# Tuning a nanobody against a nucleotide pyrophosphohydrolase

The target is a (deoxy)nucleoside triphosphate pyrophosphohydrolase from Saccharicrinis aurantiacus: MNEIHVSCAIIIKNDKILLAQRSINMQHPLLFEFPGGKIEENESPEESIQREIIEELSCTITIHEKLPLFRHNYNNRAIVLHPFICHIKTGTAVNLEHRQIVWSEFNKLSTFEWVEADIAIYEYLTEKYTTLKNECFKDDY

The starting binder is a 112-residue nanobody: EVQLVESGGGLVQAGGSLRLSCVASGIDISIHVMAWYRQPPGNERDWVATIYRDETGYADSVKGRFTVSRDNAKNTLYLQMNSLEPEDTATYYCWDYPSKIWGQGTLVTVSS

In silico complex, binder last:
Amino acid sequence: MNEIHVSCAIIIKNDKILLAQRSINMQHPLLFEFPGGKIEENESPEESIQREIIEELSCTITIHEKLPLFRHNYNNRAIVLHPFICHIKTGTAVNLEHRQIVWSEFNKLSTFEWVEADIAIYEYLTEKYTTLKNECFKDDY
Amino acid sequence: EVQLVESGGGLVQAGGSLRLSCVASGIDISIHVMAWYRQPPGNERDWVATIYRDETGYADSVKGRFTVSRDNAKNTLYLQMNSLEPEDTATYYCWDYPSKIWGQGTLVTVSS
């Protein structure tokens, strides 16, 4: 069985998550995904996502947390997603490869049309975000 | 009810051309993201081309040879396939992204 390992970044800023819309010239065109890509030979998942974010968004990231692996099966092939919660370290996210990038509120993630492999991840994030809010952690001014 | 019906497939020699049609009912294709996919024998469905309003996109393997278009008055999506190669042999499907409906497919066989 073929497994393809893919890293992806959940970039959080100001309580929003960065989403990327695939271009019309990509497979699964015009669907939303977390930015990232295939993990290359001799590359750790962490090295992969740092490289991919520079390539796709022209910025660097700090990895805050590694989430559980998510597996999605396509017929004869499995995609194994390595998701990382990240913050921007240097620079500003600039769309280099996608149709667009969008900063979305956590509670609006379900309103997008998603790449199928990424659905389980955003659902996990929605539950995780709700748990954090239920722990009564808010910034107050 | 949304329905997509593909037609125009057949047997063609390498280097030849075919035009596939996908007649839609129950949707307005002029405002939908629509695509052609193909499934070679024994393989997964592969993306071929997408159309959305005035934009089109193509897989690298077909770029320059295939053209996706539509006739909004007939609610019909087209795929013009030129310079066909044996590797283009597949069942071709149209796909409507908003409704997530496939057609039944039309077989294209390209002989060497």

The site is mostly target loops, notably I24–P29, Y74–N76 and E113–W114, with strand residues L30, L31, R77 and R99 and helical E116. None of these binders has been made or tested, so all structures and binding effects are computed.

Numbering is sequential along each chain, not an antibody scheme. Residues belong to the binder unless marked as the target's. Each candidate is built on and compared with the current lead, initially the starting nanobody.

## Candidate 1: T56W, G57I, Y58Q

In CDR2, T56 and G57 graze target I24 and N25, while Y58 hydrogen-bonds to that asparagine's backbone. Predicted affinity falls. No reliable pose emerges, so crowding by the larger residues and loss of the hydrogen bond are only possible explanations.

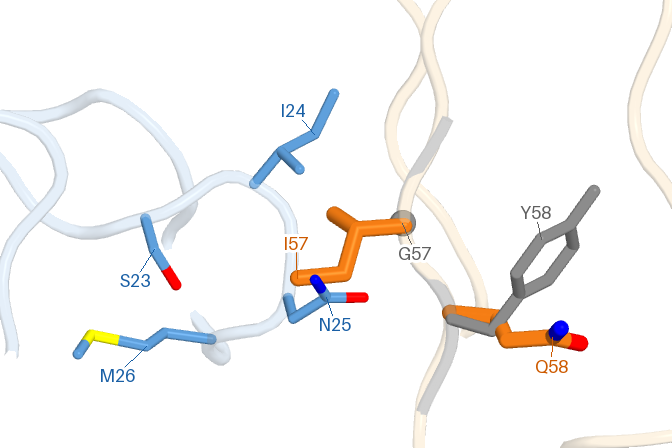
G57I and Y58Q overlaid on the earlier pose near target S23–M26, with old side chains gray, new ones orange and target residues blue. Here and below, any dashes link polar atoms that lie close in one sampled model; the text counts only contacts that most of the models share.

## Candidate 2: Y52W, E55W, T56N

Within CDR2, Y52 rests on target L30, E55 forms a salt bridge with target R99, and T56 lightly touches target I24 and N25. This set is expected to hurt. The binding mode is uncertain, though tryptophan cannot replace the charge of E55.

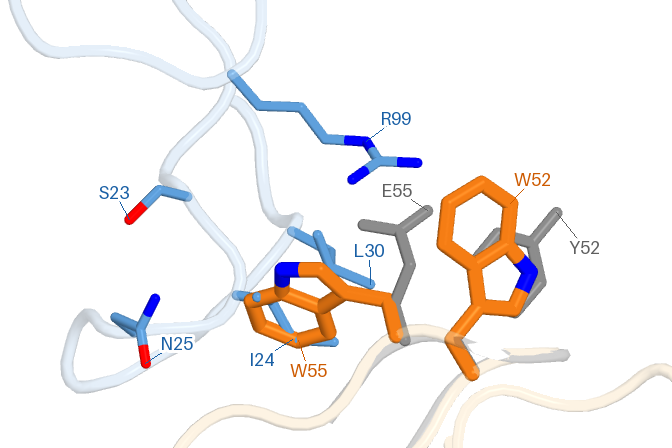
Y52W and E55W overlaid on the earlier pose near target I24, L30 and R99.

## Candidate 3: H32R, T56I, Y97R

H32 in CDR1 has no stable partner, T56 skims target I24 and N25, and Y97 in CDR3 lies against target P29 and L31. The predicted effect is positive, and this becomes the current lead.

R97 keeps the contact with target L31, hydrogen-bonds to the target P29 backbone and forms a salt bridge with target E113. Arginine's greasy stem and charged tip plausibly suit this mixed surface. R32 and I56 gain no contacts, but no mutation is isolated.

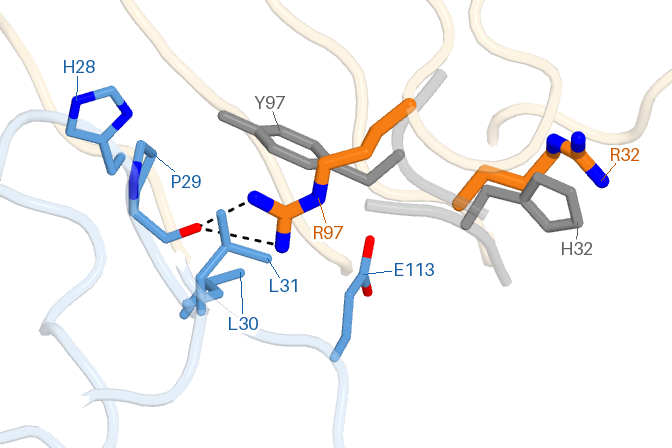
Y97R and H32R, with target H28–L31 and E113.

## Candidate 4: G57Y, Y58L

In the current lead, G57 brushes target I24 and N25, and Y58 only just reaches the latter. Predicted affinity falls sharply, with no dependable pose. Such faint contacts don't explain the loss; glycine may matter for room or backbone shape.

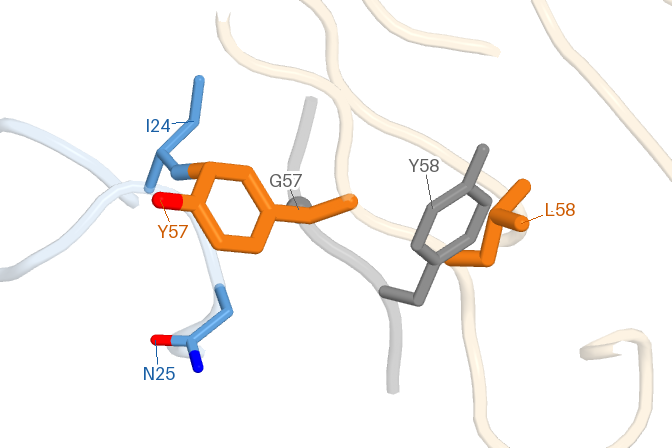
G57Y and Y58L beside target I24 and N25.

## Candidate 5: T50S, I56T, R97P

T50 in CDR2 sits against target I24 and P29, and I56 grazes target I24 and N25. R97 contacts target P29, L31 and E113. The combination is expected to enhance affinity and takes over as the current lead, retaining H32R.

S50 and the restored T56 touch the same residues as before. P97 gives up arginine's polar bonds but nestles against target P29 and L31. Elsewhere, V33 gains target P29, Y37 hydrogen-bonds to the target H28 backbone, and W95 meets that histidine. E44 loses target N75, and W47 loses target P29. Smaller side chains may let the target loop settle differently, in a trade worth the lost salt bridge.

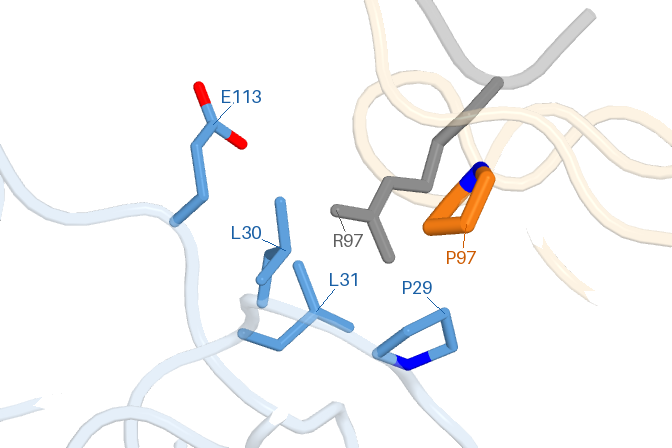
R97P with target P29, L30, L31 and E113.

## Candidate 6: S50M, Y52W

S50 lies against target I24 and P29, and Y52 against target L30. These mutations are expected to hurt badly. The complex cannot be modelled with confidence, perhaps because both replacements need more room.

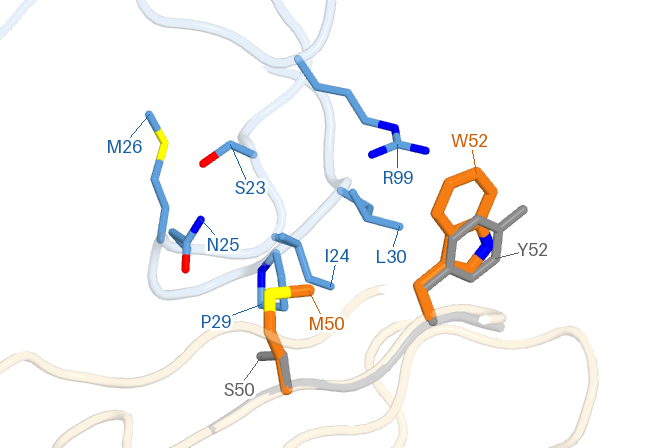
S50M and Y52W overlaid on the earlier pose near target I24, P29 and L30.

## Candidate 7: S50T, Y52F

S50, touching target I24 and P29, regains a methyl group, while Y52, on target L30, loses its hydroxyl. The predicted effect is strongly negative, and the pose is unreliable. Threonine was compatible with earlier leads, so any problem with it probably depends on its neighbors. The missing hydroxyl could also matter.

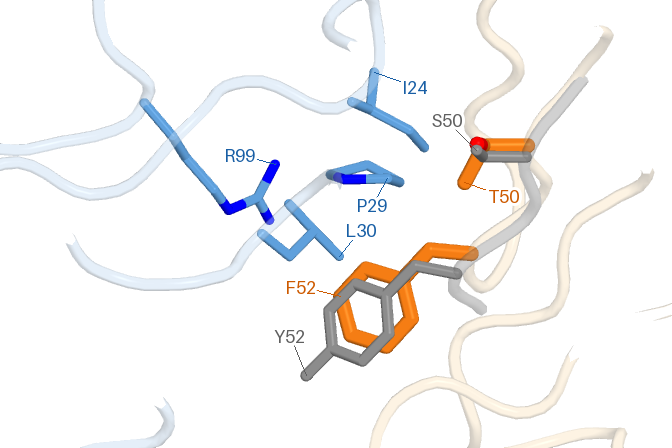
Y52F and S50T near target I24, P29, L30 and R99.

## Candidate 8: T56N, W95L, P97E

T56 skims target I24 and N25. In CDR3, W95 leans on target H28 and P97 on target P29 and L31. Predicted affinity is essentially unchanged, so the current lead stays.

N56 remains peripheral. L95 has no lasting target contact, but E97 reaches target H28 as well as P29 and L31, possibly compensating.

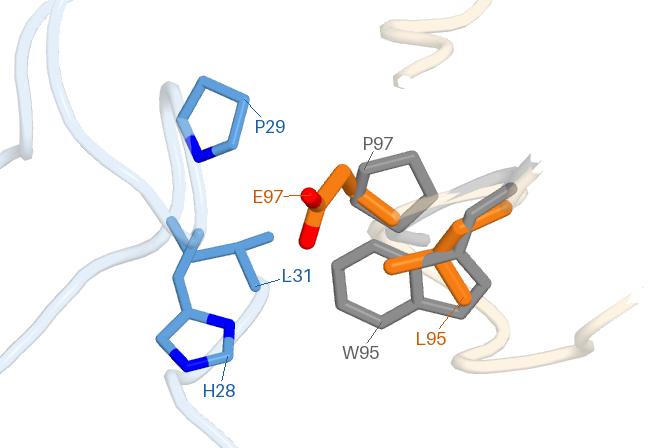
P97E and W95L with target H28, P29 and L31.

## Candidate 9: S50T, P98K

S50 contacts target I24 and P29, while P98 in CDR3 rests against target E113. Predicted affinity falls steeply. Lysine beside glutamate sounds attractive, but there is no trustworthy pose to support a salt bridge. S50T is again a suspect, though not tested alone.

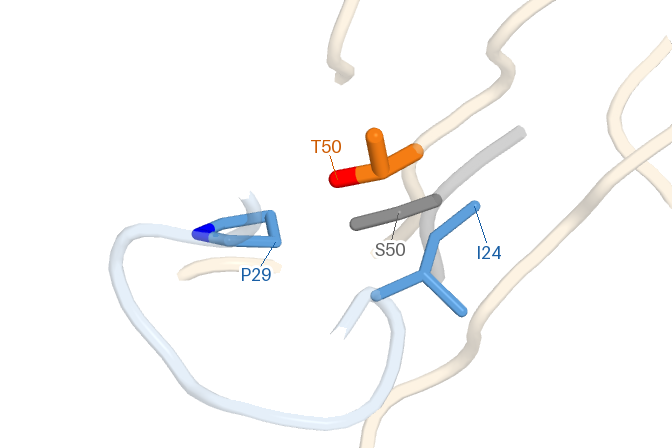
S50T beside target I24 and P29.

## Candidate 10: Y52S, G57A

Y52 covers target L30, and G57 just touches target I24 and N25. The pair is expected to reduce affinity greatly. The binder's placement is uncertain, but serine would offer little cover for the leucine, and even alanine restricts the backbone more than glycine.

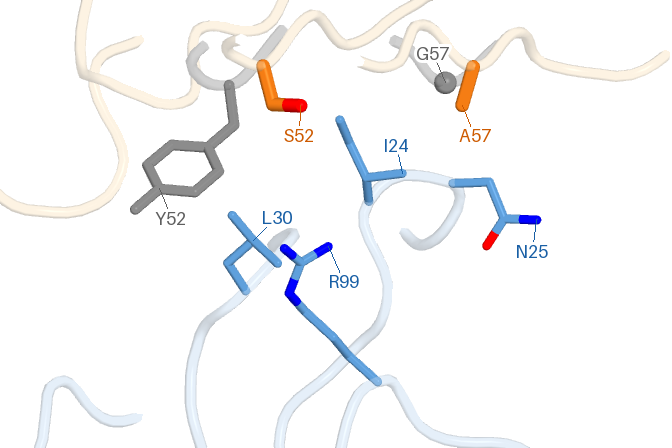
Y52S and G57A near target I24, N25, L30 and R99.

## Candidate 11: E55R, T56R, P98L

E55 pairs with target R99, T56 brushes target I24 and N25, and P98 meets target E113. The predicted effect is large and negative, with no convincing pose. Replacing a salt bridge with two positive charges near the target's arginine is a likely contributor.

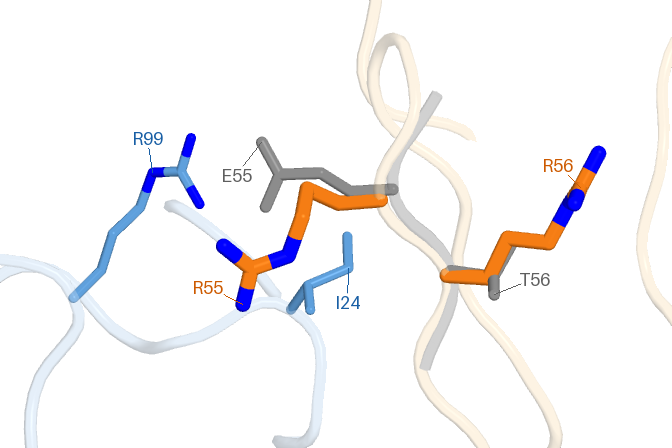
E55R and T56R overlaid on the earlier pose near target I24 and R99.

## Candidate 12: S50T, P97Q, P98Y

S50 touches target I24 and P29, P97 touches target P29 and L31, and P98 touches target E113. Together, the mutations are expected to hurt.

T50 keeps both partners. Q97 hydrogen-bonds to the target P29 backbone and retains target L31, while Y98 scarcely reaches target E113. V33 loses target P29, and Y37 and W95 both lose target H28. That looser hold on the loop may outweigh the new bond.

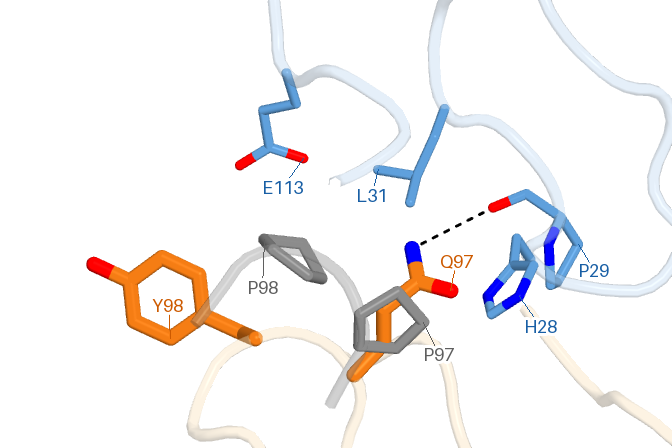
P97Q and P98Y with target H28, P29, L31 and E113.

## Candidate 13: G57I, K100N

G57 grazes target I24 and N25. K100 in CDR3 hydrogen-bonds to the target W114 backbone and lies along target E116. Predicted affinity falls by a wide margin.

The binder adopts a different pose, with I57 against target L96 and N100 faintly touching target T90. Added bulk at 57, loss of lysine's reach and charge, or both may disfavor the original arrangement.

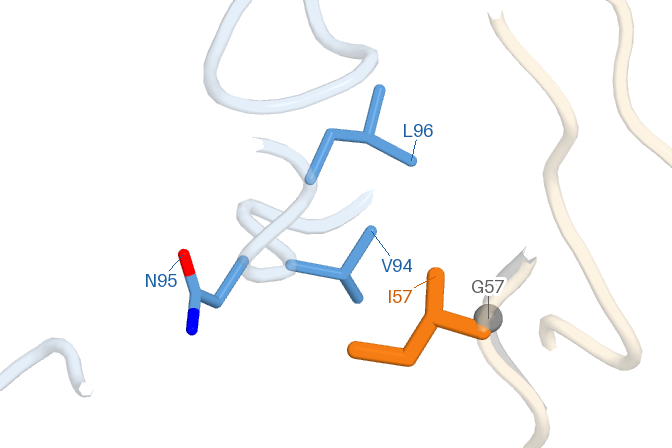
G57I near target V94, N95 and L96, with the old binder overlaid on the new pose.

## Candidate 14: P97Q, P98R

P97 sits on target P29 and L31, and P98 on target E113. The predicted effect is about neutral, leaving the current lead in place.

Q97 again bonds to the target P29 backbone and touches target L31, while R98 finds no steady partner. V33 loses target P29, Y37 loses target H28, and S50 loses target I24. Gains and losses may cancel. Since candidate 12 shares P97Q, its decline more likely involves S50T or P98Y.

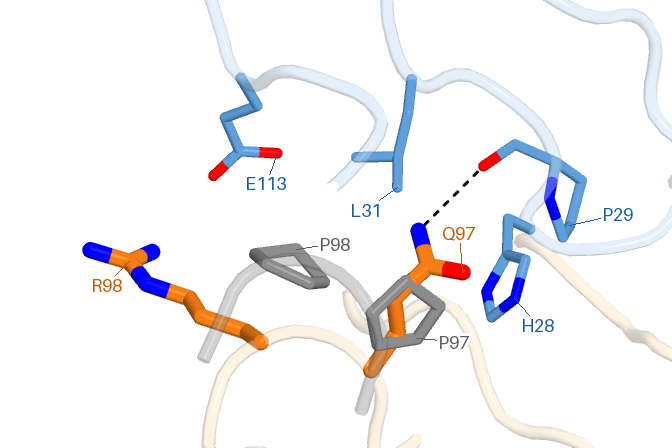
P97Q and P98R with target H28, P29, L31 and E113.

## Candidate 15: S50Y, I51Y, G57Y

S50 contacts target I24 and P29, neighboring I51 skims target I24, and G57 brushes target I24 and N25. This trio is expected to reduce affinity severely. No credible pose results, and three added rings may simply overfill the space beside the target loop.

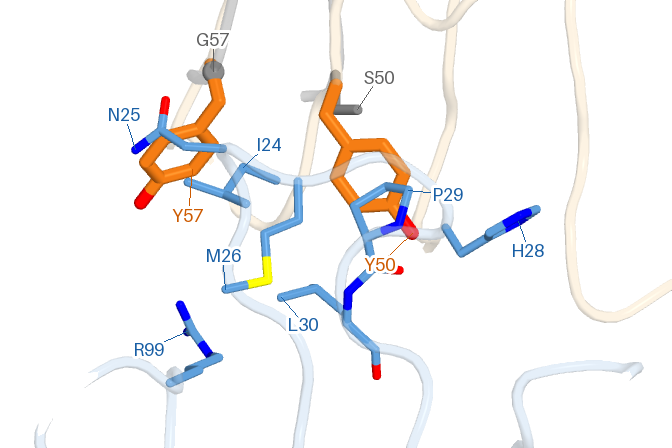
S50Y and G57Y overlaid on the earlier pose near target I24–M26 and H28–L30.

## Candidate 16: Y52E, G57V, Y58L

Y52 lies on target L30, G57 grazes target I24 and N25, and Y58 lightly touches the latter. Predicted affinity falls heavily, and the binding mode is unresolved. Glutamate is a poor partner for leucine, and branched valine may not fit where glycine does.

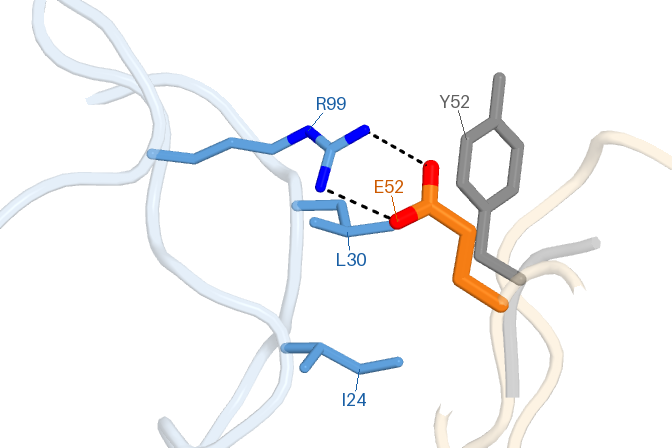
Y52E near target I24, L30 and R99.

## Candidate 17: I51R, P98F

I51 makes glancing contact with target I24, and P98 rests against target E113. Predicted affinity rises substantially, making this the current lead.

R51 still only brushes target I24. F98 keeps target E113 and adds target L30 and L31, so covering those leucines with a nonpolar ring is the likeliest explanation, although I51R may contribute. Tyrosine made no such contacts in candidate 12, so the missing hydroxyl or the accompanying residues probably matter.

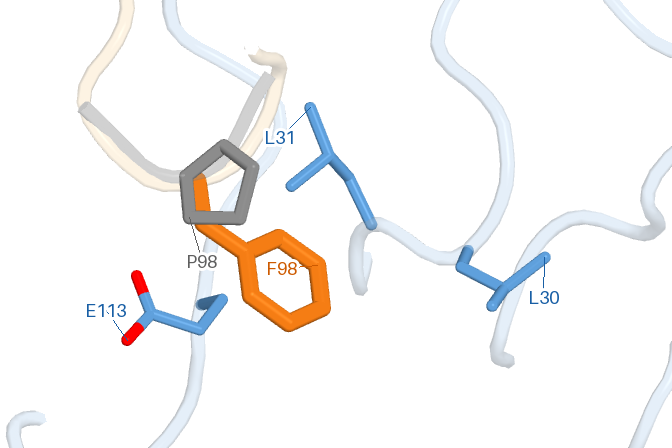
P98F with target L30, L31 and E113.

## What this target wants from a binder

Candidate 17 is the best overall, carrying H32R, T50S, I51R, Y97P and P98F. Its modelled interface is confident and its predicted binding far better than the start's: EVQLVESGGGLVQAGGSLRLSCVASGIDISIRVMAWYRQPPGNERDWVASRYRDETGYADSVKGRFTVSRDNAKNTLYLQMNSLEPEDTATYYCWDPFSKIWGQGTLVTVSS

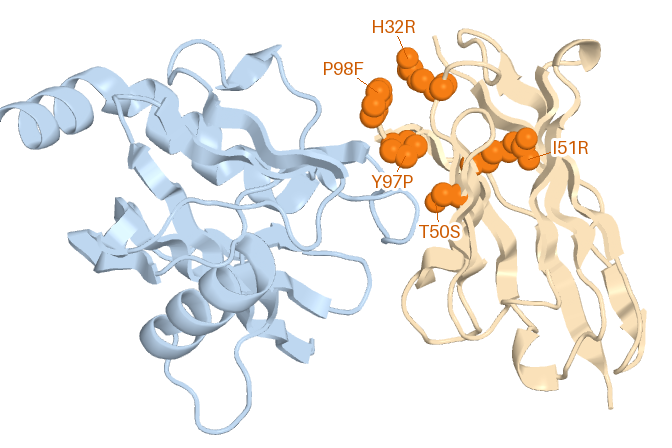
The final complex, with the target pale blue, the binder pale orange and side chains that differ from the start as orange spheres.

The predictions favor nonpolar cover for target P29, L30 and L31, supplied by V33, Y52, P97 and F98. Position 97 also accommodates polar residues that keep contact with target L31. Along the preceding target loop, they favor small S50 against I24 and P29, aromatic W47 against N25–Q27, and Y37 and W95 at H28, though W95 appears replaceable alongside P97E.

Around this core, the favored arrangement has acidic E55 paired with target R99, long, basic K100 at target W114 and E116, and framework E44 bonding to the backbone of target N76 and R77. Neither R32 nor R51 has a clear interface role.

The predictions argue against enlarging S50, replacing Y52 or G57, and removing the charges of E55 or K100. Every candidate making such a change fares worse, but each carries several mutations, so these cautions are inferences about the individual positions.